# Mutating a minibinder against a Knr4/Smi1-like protein

The target is a Knr4/Smi1-like domain-containing protein from Archangiaceae, possibly just one domain of it. The binding site spans loops, strands and helices, mixing charged, polar and hydrophobic side chains.

Target sequence: MVTPMSRLLEEVSREHFPNPPATPEELEAFERRVGWKLDPDLRAFYLHCNGASLIRRPDSPYELFPLSKIVRARVAIRGKDDDSRGPASMYALCYVRDSNYVVVDVSRQVDGRYPLIDGDRETWPNLEYCTQIASSFSEFLEQVLRTRRSLYWLGE

Starting binder: GRRLTAEERREAWEAVRRALISNGATEDELERAMAAFQERQRERSLDSVVRFLRHVLHAIRRR

Co-folded model of the target and the binder:
């Protein structure tokens, strides 16, 4: 059973710390800056809140970045925007503790949604060590809100 | 965390290698993982070695 984005976003507002919404104009400016389009899940999320802190007591929160802080994963994780530090098509959406990032891969889509992968400073850009977190942002959001573990995709 | 000394880096290298072997890394997996570990070896703290292993072991166990 698939939980609708509207229900997940209602929970974000009720239980967590969303930022004020982004405007459609801010979404357009973001898309011009990065050269790719937000998928429907990401678009729905940012129109609801321009980033959020998702509280996971007692574990560390997930910090979903506002649009203005979304940069290529190679910049966020390794500090330079060059191909030796990772693919140009990967962007950091979220930070969790200890240098763990949630990265979107905009070179691929499944049913019109970009998949999300784990990005850690200690292994990036060795993609064989980067676990896929979710097939879509909505799947990721549901898992974060459902589970009590900070890094659910690592199994422990 | 603080960066490891040269002696601590040698100990971490051996510990990483042993952990990978104990978890069933193939020869090719071990070679690639140890090469990846070495690339940023001088930047590593104890915490960063643990994080490196966590991700690499997860990938090996998942296959």
């Amino acid at each position: 059973m698939v939980t609708p984005m509207s229900r997940l976003l209602e929970e974000v507002s009720r239980e967590h710390f969303p930022n004020p919404p982004a405007t459609p104009e801010e979404l357009e400016a973001f898309e011009r800056r990065v050269g790719w389009k937000l998928d429907p899940d990401l678009r729905a999320f940012y129109l609801h809140c321009n980033g959020a802190s998702l509280i996971r007591r007692p574990d560390s929160p997930y910090e979903l970045f506002p649009l203005s802080k979304i940069v290529r994963a190679r910049v966020a994780i390794r500090g330079k925007d060059d191909d030796s530090r990772g693919p140009a098509s990967m962007y950091a959406l979220c930070y969790v503790r200890d240098s763990n990032y949630v990265v979107v891969d905009v070179s691929r889509q499944v049913d019109g949604r970009y998949p999300l992968i784990d990005g850690d400073r200690e292994t990036w850009p060795n993609l064989e060590y980067c676990t896929q977190i979710a097939s879509s942002f909505s799947e990721f959001l549901e898992q974060v809100l459902r589970t009590r573990r900070s890094l659910y995709w690592l199994g422990e | 965390g603080r960066r490891l000394t040269a002696e601590e880096r040698r100990e971490a290298w051996e510990a990483v290698r042993r952990a990978l072997i104990s978890n069933g890394a193939t020869e090719d997996e071990l070679e690639r993982a140890m090469a990846a570990f070495q690339e940023r070896q001088r930047e590593r703290s104890l915490d960063s070695v643990v994080r490196f292993l966590r991700h690499v072991l997860h990938a090996i166990r998942r296959r």

The binder has 63 residues, so every higher residue number below belongs to the target. It meets the site through helix 2, helix 3 and the loop between them. All structures are computed rather than measured, and each effect on binding reflects a prediction model's rating of the interface.

Each variant is compared with the baseline, the best design so far.

## A33L, V56D, A59K

Q: What follows from changing three residues around the target's Tyr129?

A: The variant is a far poorer predicted binder. In the baseline, Ala33 makes a backbone hydrogen bond with Tyr129, while Val56 and Ala59 rest against it. The variant cannot be placed reliably, but charges plausibly suit this aromatic patch badly.

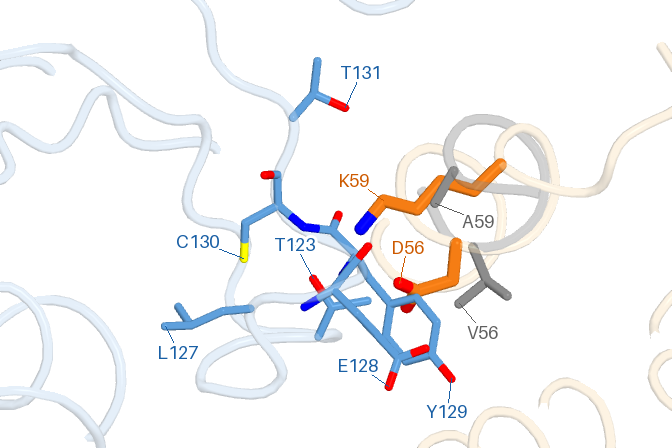
V56D and A59K overlaid on the baseline pose near target Tyr129, with old side chains gray, new ones orange and target residues blue. Here and below, any dashes link polar atoms that lie close in one sampled model; the text follows the consensus of the predictions, so the two can differ.

## W13R, E27P, A36T

Q: How do these mutations in helices 1 and 2 fare?

A: They are expected to help, and become the baseline. Ala36 only grazes the target's Asn126 and Tyr129, whereas Thr36 hydrogen-bonds to the first and packs against the second. Threonine's hydroxyl and methyl seem well matched to that pair, though positions 13 and 27 may contribute without lasting target contacts.

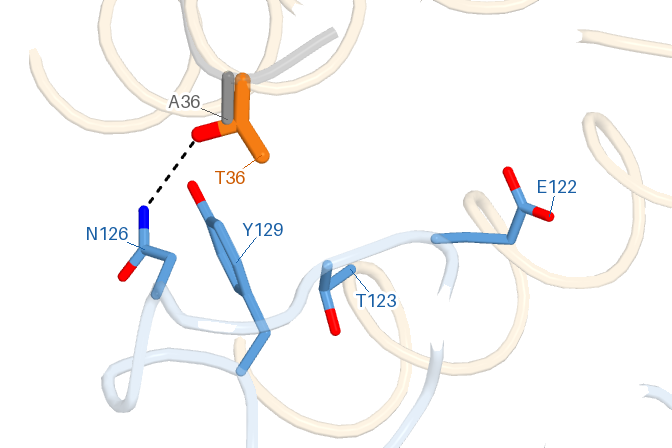
A36T beside target Asn126 and Tyr129.

## R10E, Q41E, E43D, R51L

Q: Does a more negative binder fare differently?

A: It is superior by the score, and all four mutations carry forward. Arg51's contacts with target Asp98 and salt bridge to Glu122 give way to Leu51 packing against Glu122. The other three positions have no steady partner, and no single mutation can be credited.

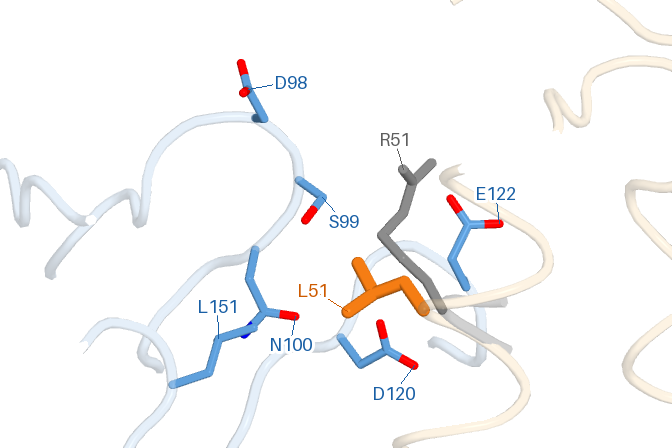
R51L near target Asp98 and Glu122.

## V50P

Q: What does proline do early in helix 3?

A: It is predicted to stabilize the complex and joins the baseline. Neither valine nor proline holds a target contact, but binder Ser48 switches from packing against Glu122 to hydrogen-bonding with it, while Thr36 and His55 each shed an interaction. Proline's rigid backbone may adjust how the helix sits.

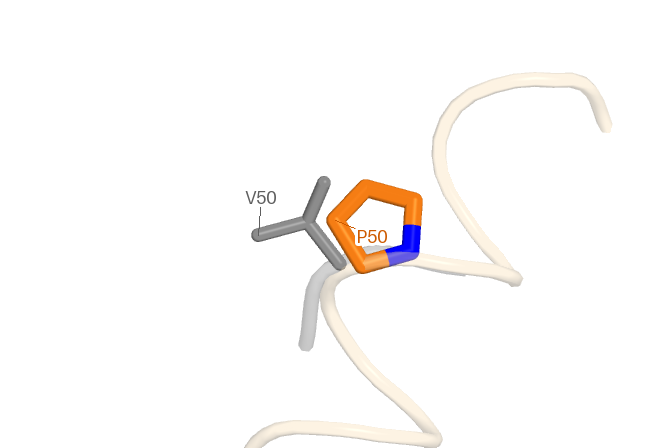
V50P, with no target residue close enough to draw.

## T36D, E39R, H55R

Q: How does this rearrangement of charges fare?

A: It is expected to hurt greatly. Asp36 keeps the hydrogen bond to target Asn126 but loses threonine's packing on Tyr129, and Ala33's bond to that tyrosine disappears. Arg55 gains a salt bridge to Asp118, which apparently cannot compensate. Position 39 stays uninvolved at the interface.

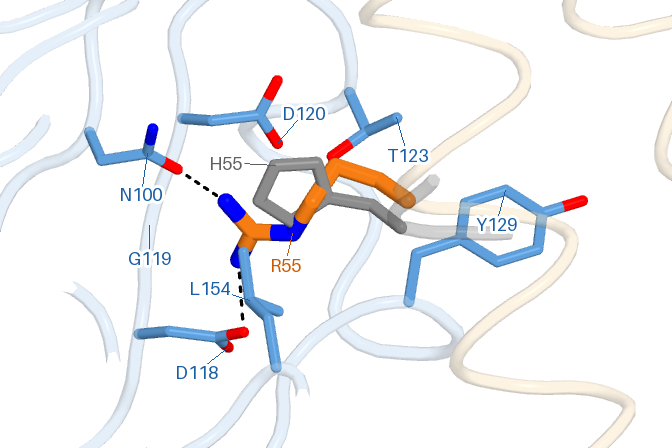
H55R among target Asn100, Asp118 and Asp120.

## L51R

Q: What happens when arginine returns to position 51?

A: The mutation is predicted to be harmless but no improvement, so Leu51 stays. Both residues lie against target Asp98. Arginine adds a salt bridge to Glu122 but approaches the positive Arg121, so attraction and repulsion may cancel.

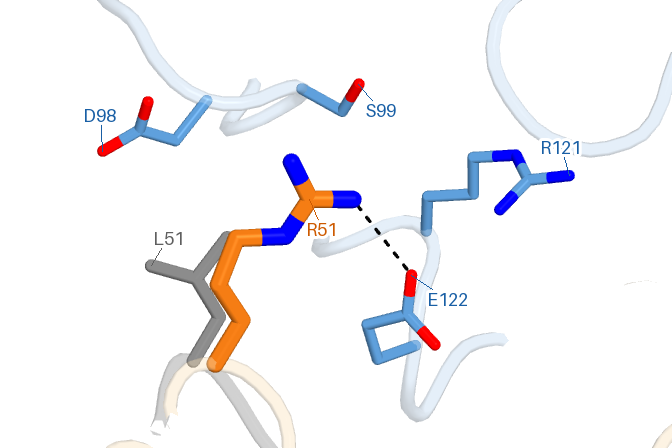
L51R near target Asp98, Arg121 and Glu122.

## N23P, T36E

Q: What comes of proline in helix 1 and glutamate in helix 2?

A: The pair is predicted to destabilize the complex severely, and no dependable pose emerges. Glutamate may fit poorly where Thr36 meets target Asn126 and Tyr129. Alternatively, proline may disturb helix 1, although Asn23 has no steady target partner.

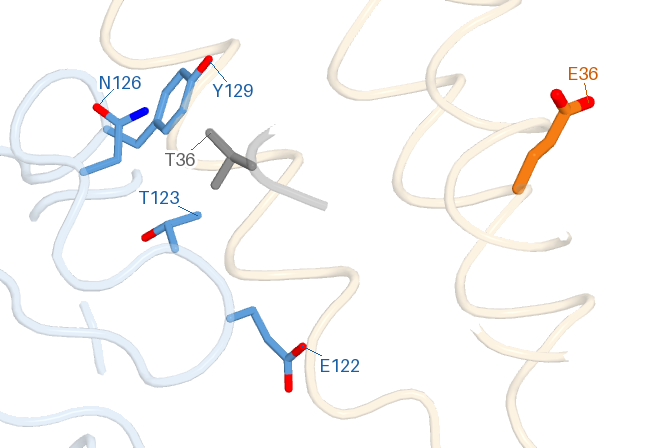
T36E overlaid on the baseline pose beside target Asn126 and Tyr129.

## R40Y, R44K, L51H

Q: Does replacing two arginines and a leucine matter?

A: The variant is about level by the score, and the baseline stands. Tyr40 still leans on target Arg78, Lys44 still pairs with Glu122, and His51 still touches Asp98. These preserved roles may explain why losing the arginines' hydrogen bonds to the target backbone is tolerated.

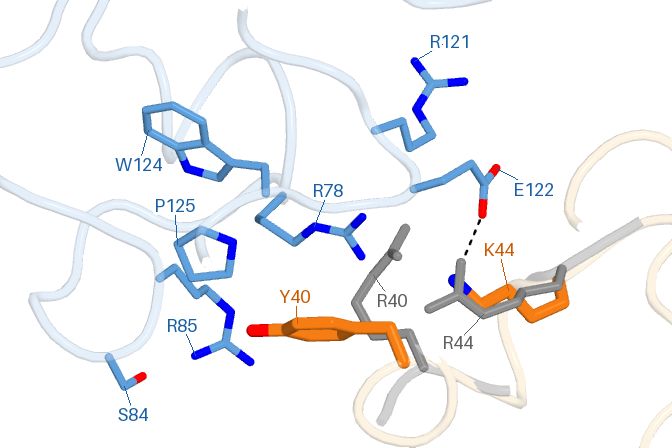
R40Y and R44K near target Arg78, Arg121 and Glu122.

## V56I

Q: What does one extra carbon at position 56 do?

A: It makes a poorer predicted binder. Valine and isoleucine both pack against target Tyr129, so the contacts do not explain the loss. The space may simply fit valine better.

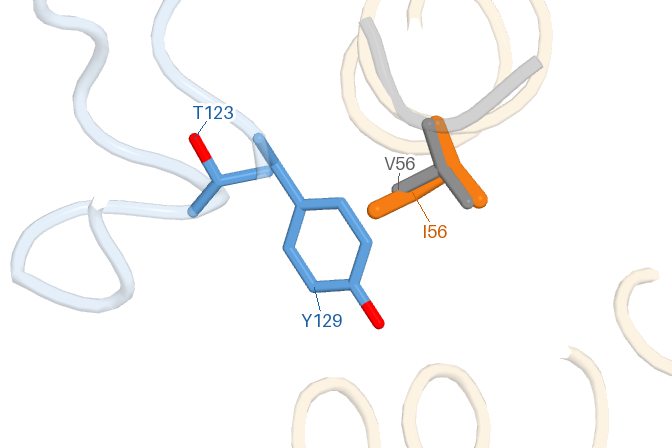
V56I beside target Thr123 and Tyr129.

## E7A, R42E

Q: What is the effect of mutating these two charged residues?

A: The pair is predicted to be helpful and enters the baseline. Neither position engages the target steadily, before or after, so direct contacts offer no explanation.

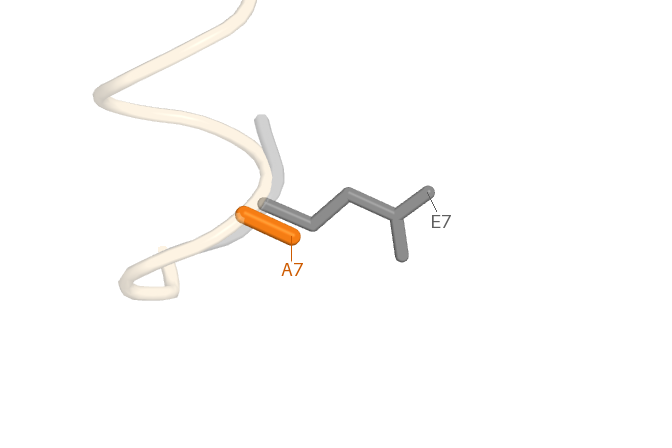
E7A, with no target residue near enough to show.

## R32A, R40K, R54A

Q: How does the binder fare with three fewer arginines?

A: It is far inferior by the score. Ala32 loses the salt bridge to target Glu128, and Ala54 loses those to Asp98 and Glu156, along with most contact with Leu154. Lys40 stays against Arg78 but drops the bond to Arg121's backbone. The missing charge pairs are a likely cause, though not isolated.

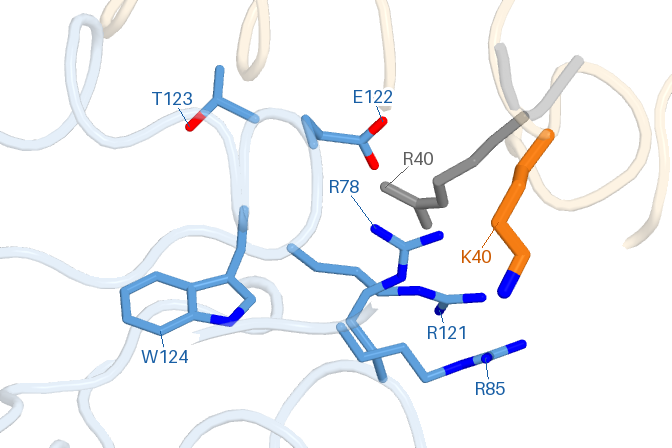
R40K near target Arg78 and Arg121.

## R40D, V56L, H58I, R62N

Q: What results from an acid at position 40 plus three helix 3 mutations?

A: The set is predicted to be very harmful. Asp40 forms a salt bridge with target Arg78, and Leu56 still meets Tyr129. However, His58's hydrogen bonds to Thr131 and Trp153's backbone vanish, as does Arg62's to Thr131. These losses may outweigh the new charge pair.

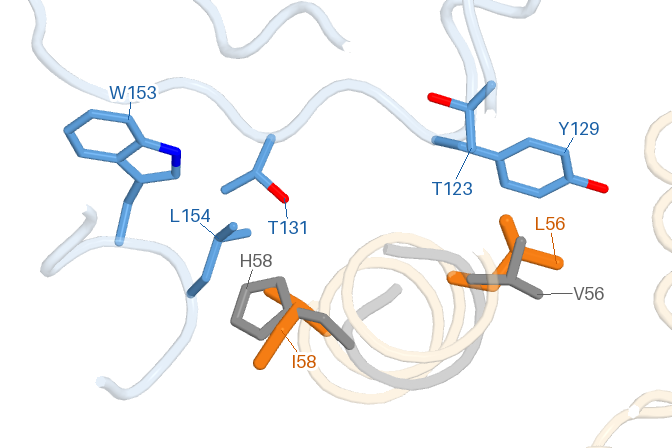
H58I and V56L near target Tyr129, Thr131, Trp153 and Leu154.

## R44P, R62M

Q: What if proline and methionine replace these arginines?

A: The result is a much poorer predicted binder, with no trustworthy pose. Neither replacement can reproduce Arg44's salt bridge to target Glu122 or Arg62's hydrogen bond to Thr131, and proline might also distort the loop.

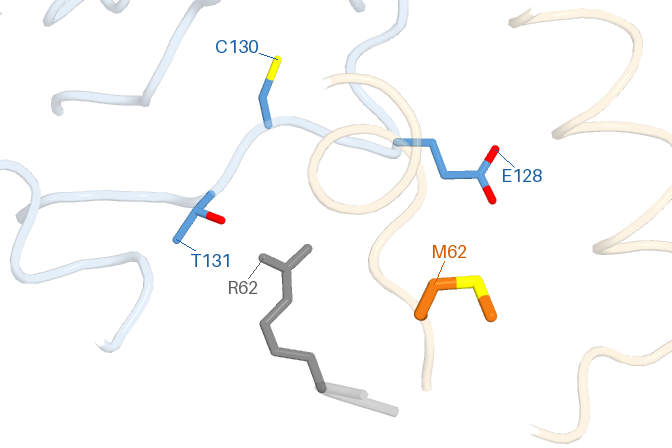
R62M overlaid on the baseline pose near target Glu128 and Thr131.

## R40V, L51F, F52I

Q: How do these three hydrophobic substitutions fare?

A: They are expected to hurt badly, and the binder's placement becomes uncertain. In the baseline, Arg40 rests on target Arg78, Leu51 on Asp98, and Phe52 on Glu122 and Thr123. Shorter, branched side chains at 40 and 52 may fail to reach these surfaces.

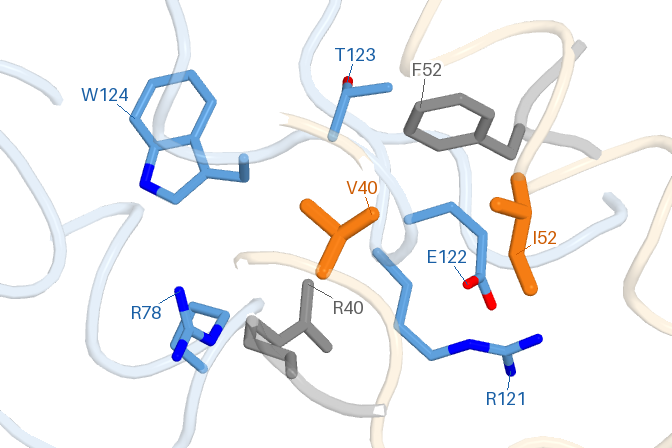
R40V and F52I overlaid on the baseline pose near target Arg78, Glu122 and Thr123.

## R40E, R44M

Q: What do glutamate at 40 and methionine at 44 bring?

A: They are predicted to destabilize the complex greatly, leaving no reliable pose. Glutamate could in principle attract target Arg78, but the mutations remove the side chains that bond to Arg121's backbone and to Glu122, which may matter more.

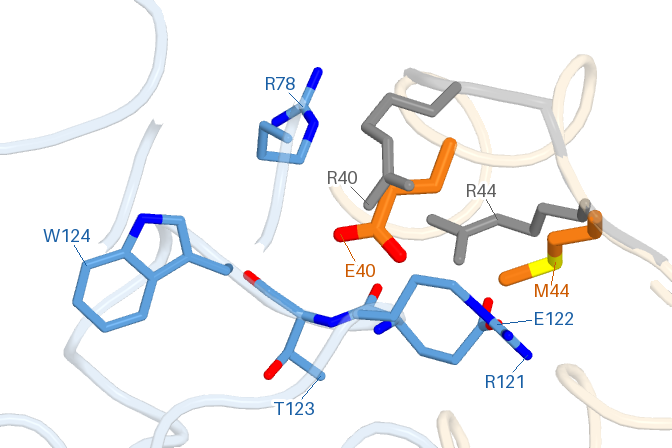
R40E and R44M overlaid on the baseline pose near target Arg78, Arg121 and Glu122.

## H55R, V56I

Q: What happens when Arg55 accompanies Ile56?

A: The variant is inferior by the score. Arg55 keeps histidine's bond to target Asn100 and adds salt bridges to Asp118 and Asp120, while Ile56 stays on Tyr129 and His58 loses packing against Thr131. V56I alone fares similarly, so arginine offers no evident rescue.

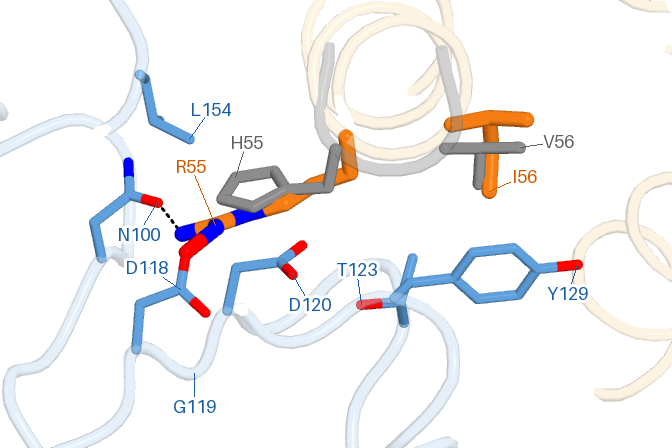
H55R and V56I among target Asn100, Asp118, Asp120 and Tyr129.

## R44N, S48Y, L51N, A59W

Q: What comes of two asparagines and two aromatic rings?

A: The combination is predicted to be strongly harmful. Tyr48 reaches target Asp98, Asn51 hydrogen-bonds to Asp98's backbone, Asn100 and Asp120, and Trp59 covers Glu128 and Tyr129. Yet Arg44's hold on Glu122 is gone, and Arg32 and Arg40 lose packing. The bulky rings may shift the binder unfavorably.

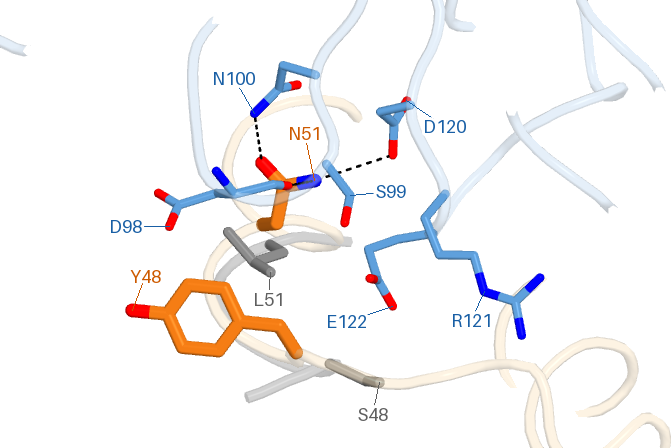
L51N and S48Y near target Asp98, Asn100, Asp120 and Glu122.

## S45E, F52L

Q: How does a loop glutamate fare alongside leucine at 52?

A: This is a far poorer predicted binder. Leu52 keeps phenylalanine's contact with target Glu122 but not Thr123, and Glu45 loses serine's glancing touch on Arg121. Arg54's bridge to Asp98 and His58's bond to Thr131 also go. The aromatic ring may help seat helix 3, though its effect is not isolated.

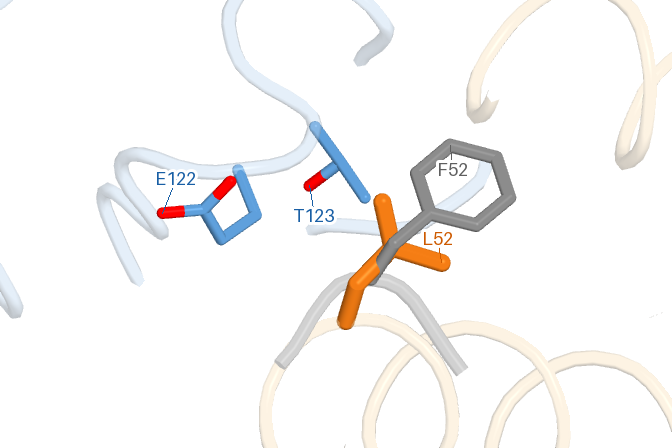
F52L beside target Glu122 and Thr123.

## The final design

The best design carries E7A, R10E, W13R, E27P, A36T, Q41E, R42E, E43D, V50P and R51L. It is a far better predicted binder than the start.

Final sequence: GRRLTAAEREEAREAVRRALISNGATPDELERAMATFQEREEDRSLDSVPLFLRHVLHAIRRR

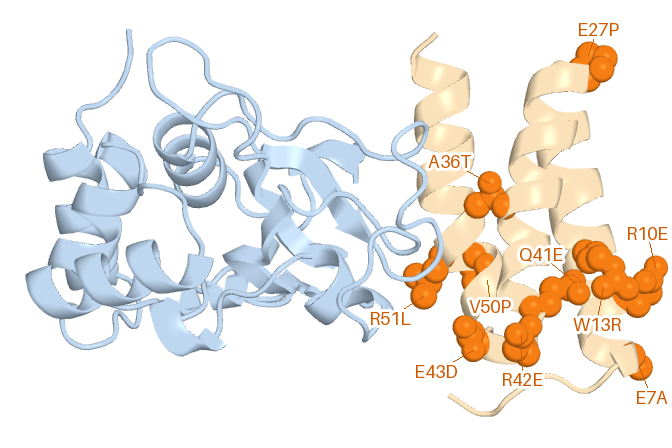
The final complex, with the target pale blue, the binder pale orange and side chains that differ from the start as orange spheres.

## What this target wants

The predictions favor compact, uncharged binder residues around the target's Tyr129: Ala33, Val56, Ala59 and Thr36, which also bonds to Asn126. They favor positive side chains facing the target's acids, with Arg32 at Glu128, arginine or lysine at 44 against Glu122, and Arg54 at Asp98 and Glu156.

Along helix 3, the preferred pattern places aromatic Phe52 over Glu122 and Thr123, with hydrogen bonds from Ser48 to Glu122, His55 to Asn100 and Asp118, and His58 and Arg62 to Thr131. Position 40 appears to suit a large residue, arginine or tyrosine, against Arg78, while 51 accepts leucine, arginine or histidine. Away from the interface, Pro50 and the E7A and R42E pair are expected to help.

Most mutations come in groups, so these preferences are largely inferences. The predictions argue against charge or extra bulk around Tyr129, acids at 36 or 40, an uncharged residue at 44, and removing the ring at 52.